Engineer: How does a nanobody grip a site where greasy methionines and aromatic rings sit among charged side chains? The target is a DUF1428 domain-containing protein from Rhodobacterales.

Target: MAYTDLFIAPISAAKKDDYTAFCMETQKMILGYGALACSDFWPDDVPDGKLTSLPLAVMLEDGEAVTVGLVVWPDKATRDAGWEKMMSDASNMEMPFDGKRLIFGGFTTIAETRA

Starting binder: QVQLVESGGGLVQAGGSLRLSCAASGRTSDIQVMGWYRQAPGKQRELVAAIDTRGRTGYGDFVKGRFTISRGNAKNTVYLQMNSLSVEDTAVYYCAASDHAIMRPYYRHPKFYDYWGQGTQVTVSS

Here is the predicted structure of the unmutated complex.
């Protein structure tokens, strides 16, 4: 069963191109570790919310965009090994986001339908 | 907020062992990751080991199984057991902590750690 990592982060809207380049670089690494797919998303139609929302969850500030990333792995073992290898390979990589507001988690697939 | 105090550093002969301790005080229930960094003269600060509240660990490549990080029962103390020490392990060792979760790949990025100790000197003589 596929295993998915989800990431949610606030990014300065003025840095969309820099962020896109960072995503493309990291996606190449992650695919090399055995991931099946990587996707990173820019907001288009994201509600502001009141009790909760994606903007509220990351404490989004004026001038920022809430972004979402997904990594699909064939299994948890491959995912765990991949992140361990990235820790070594990415030791000098600059991060374009505020790590304190990064939301992340790993998920097992419980239902999946393909067209 | 959180204060970190290291102990256990000192002089040891090559091949020997040391155990470092780091005690956290203040709002320790907020701590999500604790770890050890080291810095030798003229070099950049580098990850030695880190551990999160779920027991997930990460080690620097140079450790090669020689060092082990562990937590105390109350989760406000971490230990670094250092075995098979060599002169290249001579450095100031710093305890570090974060009150935010850090993914294992990012354990190596010192800017994710909010709290730092004063450091304890480890000197390995041959």

Analyst: It has to cover the nonpolar surface without burying unpaired charges. All structures and outcomes here are computed, and none is confirmed by experiment. Numbering runs sequentially along each chain.

Engineer: What does H109M do, in the binder's CDR3?

Analyst: It gives a predicted loss. Histidine rests against target M95, while the mutant has no reliable pose, leaving the cause unclear.

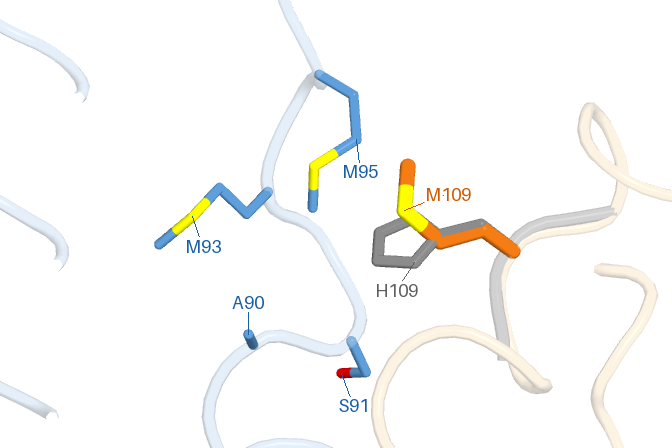
H109M overlaid on the starting pose near target M95, with the old side chain gray, the new orange and target residues blue. The close-ups each come from a single predicted structure, whose polar contacts are dashed; some don't hold up in repeat predictions, and the text doesn't count them.

Engineer: And R108L, next door?

Analyst: Predicted affinity is far lower. Arginine touches target M87 and S91 and hydrogen-bonds to the M87 backbone. Leucine's side chain cannot make that bond, but the mutant's placement is too uncertain to establish a cause.

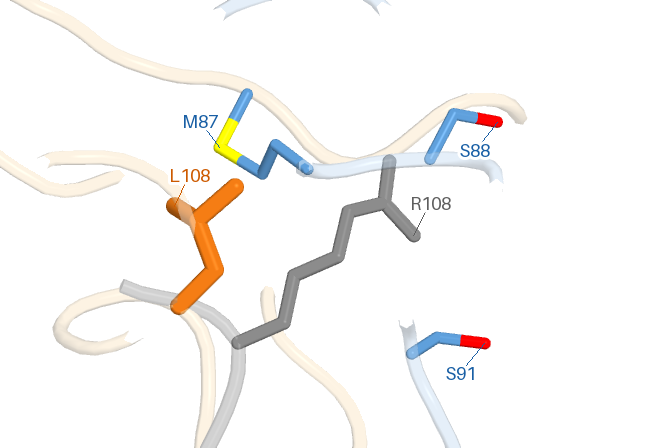
R108L overlaid on the starting pose, beside target M87, S88 and S91.

Engineer: What about P105A, in the same loop?

Analyst: A large predicted loss, with no dependable pose. Proline sits against the target's helical W83 and M86, and its ring may supply both packing and loop rigidity.

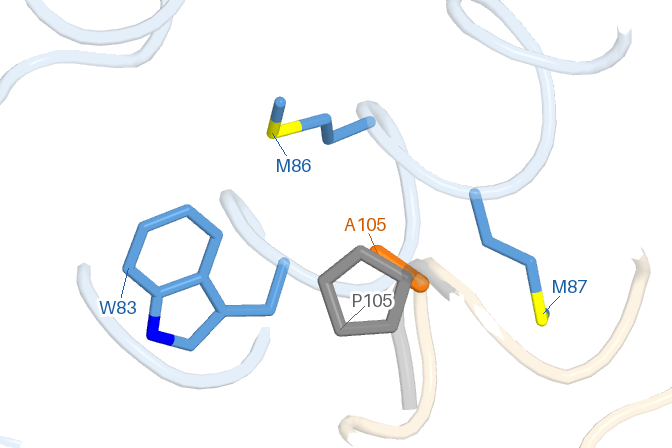
P105A overlaid on the starting pose, beside target W83, M86 and M87.

Engineer: Suppose CDR3 takes Y107R and K111L together?

Analyst: That mutant comes out far behind in the prediction. Tyrosine lies against target M87, and lysine grazes target M95. Putting charge against methionine may hurt, but the new pose is unresolved and neither mutation is isolated.

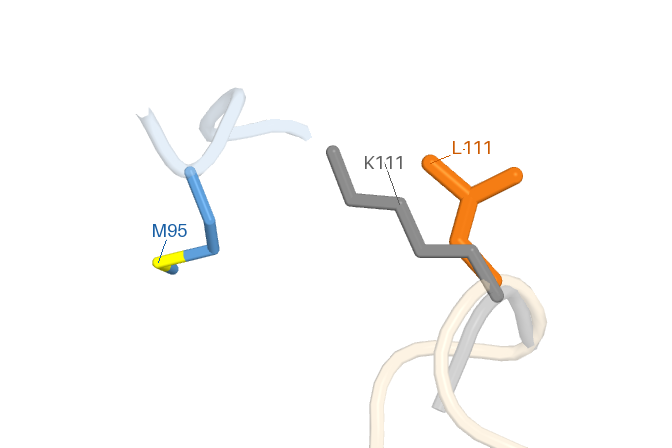
K111L overlaid on the starting pose, near target M95.

Engineer: How does M103W fare, also in CDR3?

Analyst: Predicted affinity is higher, and this becomes the working design. Tryptophan keeps methionine's contacts with target F7, W83 and F104 and adds M86. Its broad ring probably fills this hydrophobic patch more fully.

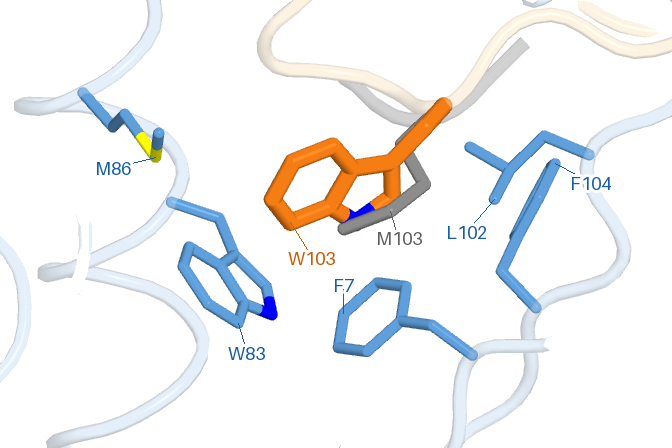
M103W among target F7, W83, M86, L102 and F104.

Engineer: Back at binder position 108, what about R108S?

Analyst: A predicted gain, so it joins the working design. Serine only brushes target M87 and S91, giving up arginine's packing and hydrogen bond. Binder F112 gains target K100, while binder Y106 and H109 lose some packing. Since leucine fares badly, albeit before M103W, a small polar residue may let the loop settle differently.

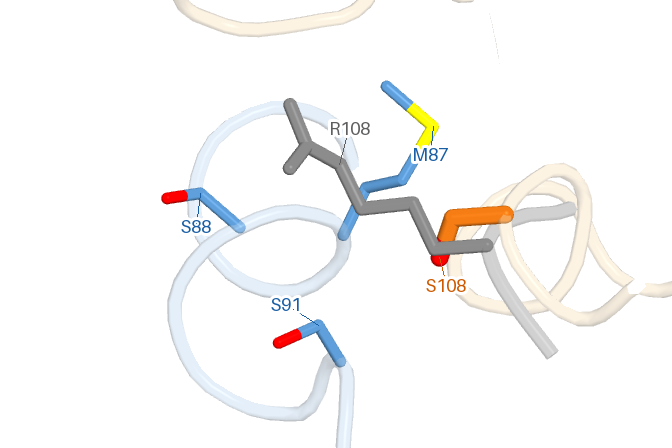
R108S beside target M87, S88 and S91.

Engineer: And Y59I in CDR2 with A101R in CDR3?

Analyst: The pair comes out behind in the prediction. Either residue at 59 skims target M87, but arginine loosens alanine's contact with target F104. A salt bridge forms from binder K64 to target E84, while one from binder K111 to target E94 disappears. Arginine may suit the aromatic patch poorly, though the blame cannot be assigned.

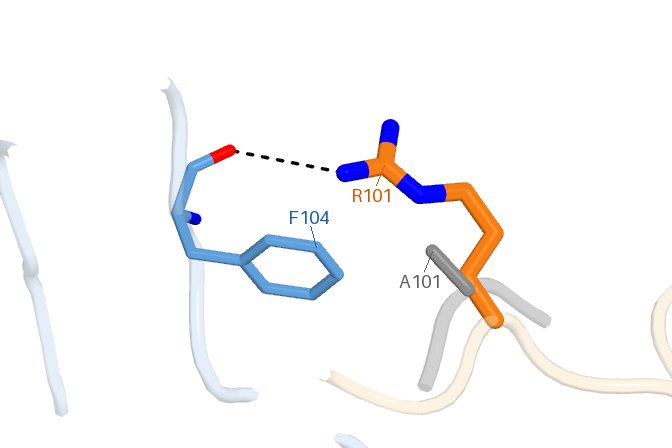
A101R beside target F104.

Engineer: What happens with R104N and K111H in CDR3?

Analyst: Predicted affinity drops sharply. Arginine only grazes target D80, E84 and M87, whereas asparagine lies against target L102 and F104. Histidine trades lysine's bridge to target E94 for contact with M95. The pose shifts and binder W103 loses target F7 and W83, plausibly the real cost.

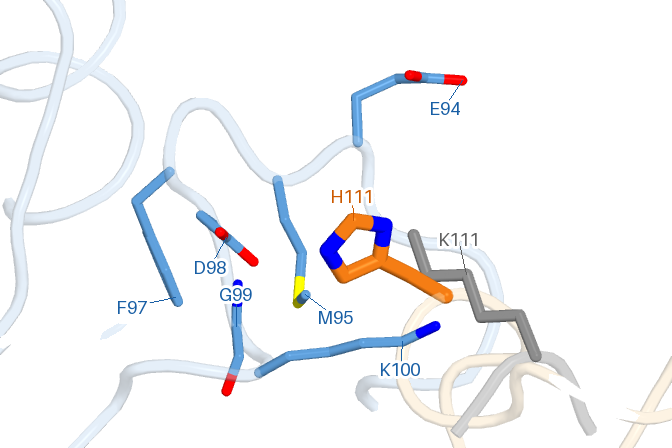
K111H near target E94, M95 and K100.

Engineer: How about Y106I with H109W, in that same loop?

Analyst: It is a predicted loss. Tyrosine contacts target M95 and hydrogen-bonds to the M93 backbone; isoleucine meets target G99 instead. Tryptophan keeps histidine's backbone bond to target A90 but exchanges S91 for M93 and M95. The pose moves, and lost packing by binder A101 and F112 may outweigh new polar contacts with target K100.

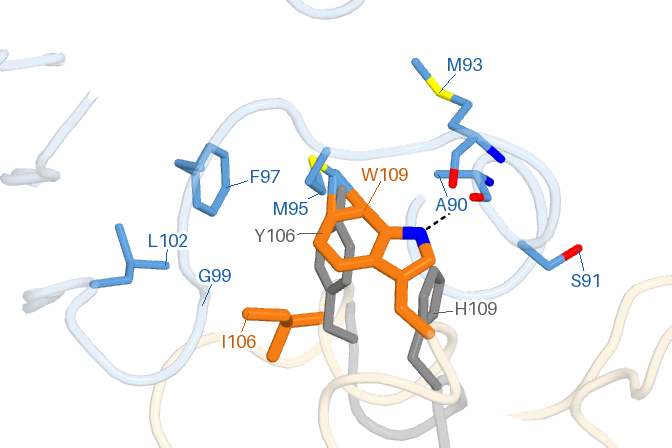
Y106I and H109W near target A90, S91, M93, M95 and G99.

Engineer: And R104S alone?

Analyst: It falls far behind in the prediction, without a trustworthy pose. Arginine's light contacts in the working design do not explain that. Both mutants replacing it fare badly, so its charge or its influence on loop shape may matter.

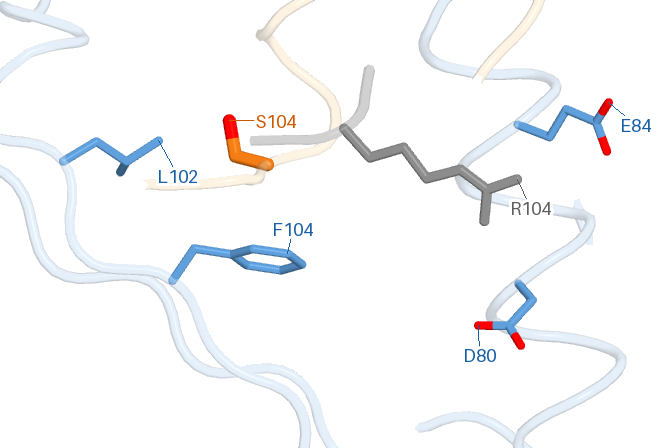
R104S with target D80, E84, L102 and F104.

Engineer: What do R56D and Y59I do together in CDR2?

Analyst: They come out ahead in the prediction, and both enter the working design. Position 56 has no stable contact before or after, and 59 still skims target M87. Binder K64 gains a salt bridge to target E84, as in the other Y59I mutant. Binder R56 lies near target K76 in the starting design, so charge reversal might help, but neither mutation earns separate credit.

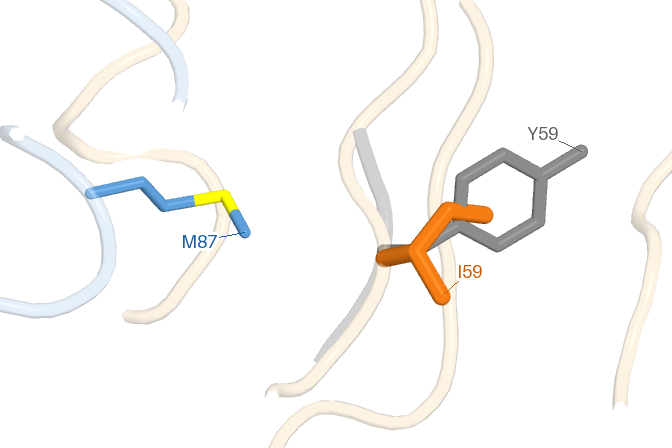
Y59I beside target M87.

Engineer: Returning to CDR3, what about P105I?

Analyst: Predicted affinity is lower. Isoleucine keeps proline's contacts with target W83 and M86 and adds M87. However, binder W103 loses target M86, and binder Y106 loses its bond to target M93. Taken with alanine's result, this suggests proline positions its neighbours.

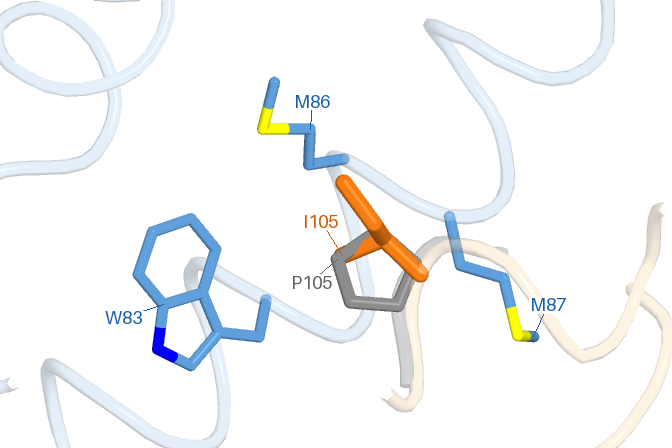
P105I beside target W83, M86 and M87.

Engineer: What if K111E reverses that CDR3 charge?

Analyst: The prediction is essentially level, and the working design keeps lysine. Glutamate loses the bridge to target E94 and hardly reaches target K100, suggesting that the bridge contributes little.

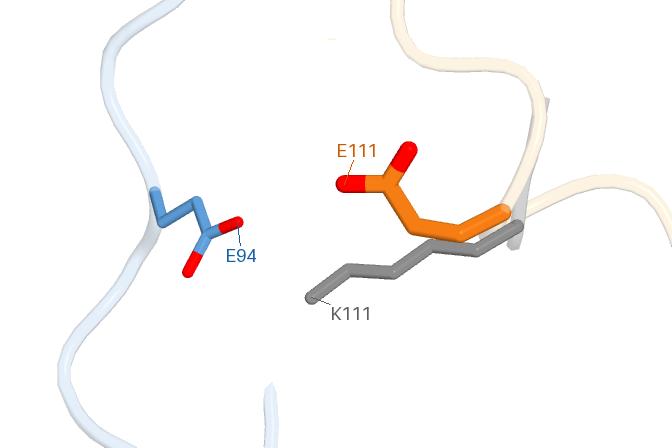
K111E with target E94.

Engineer: And G58Q, in CDR2?

Analyst: That brings a predicted loss. Both residues merely brush target M87, so the effect may be indirect. Binder Y106 loses its bond to target M93 and binder F112 trades target K100 for M95, although binder R104 gains target W83.

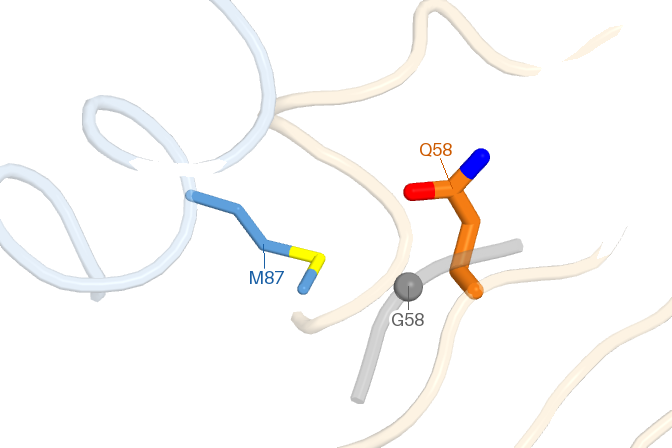
G58Q beside target M87.

Engineer: What about W103F with F112L, in CDR3?

Analyst: Predicted affinity is about unchanged, so the working design stands. Phenylalanine retains target F7, W83, L102 and F104 but loses M86. Leucine keeps target G99 and K100 and adds M95. Binder Y106 and H109 exchange hydrogen bonds for packing, so gains and losses may cancel.

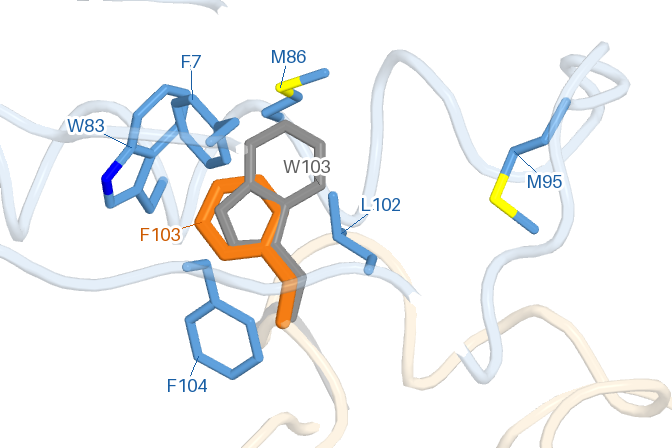
W103F among target F7, W83, M86, L102 and F104.

Engineer: Which design ranks highest overall?

Analyst: The one carrying R56D, Y59I, M103W and R108S. It comes out far ahead of the start in the prediction, with a confidently modelled interface.

Its sequence: QVQLVESGGGLVQAGGSLRLSCAASGRTSDIQVMGWYRQAPGKQRELVAAIDTRGDTGIGDFVKGRFTISRGNAKNTVYLQMNSLSVEDTAVYYCAASDHAIWRPYYSHPKFYDYWGQGTQVTVSS

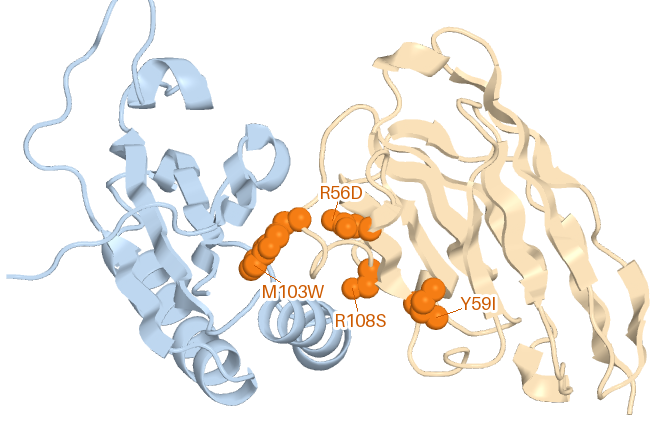
The whole complex, with the target pale blue, the binder pale orange and side chains differing from the start as orange spheres.

Engineer: So what does this target want from a binder?

Analyst: The predictions favor an interface carried by CDR3. An aromatic at binder position 103 covers target F7, W83, L102 and F104, flanked by small A101 and rigid P105. Binder Y106 and H109 offer hydrogen bonds to the target backbone, and a hydrophobic residue at 112 meets target G99 and K100. Binder K64 and D114 pair with target E84 and K100, while the charge at binder 111 seems negotiable.

They also favor arginine at binder 104, serine over arginine or leucine at 108, glycine at 58, and D56 together with I59. They disfavor replacing binder P105, R104 or H109, and gaining local contacts at the expense of packing on the target's aromatic patch.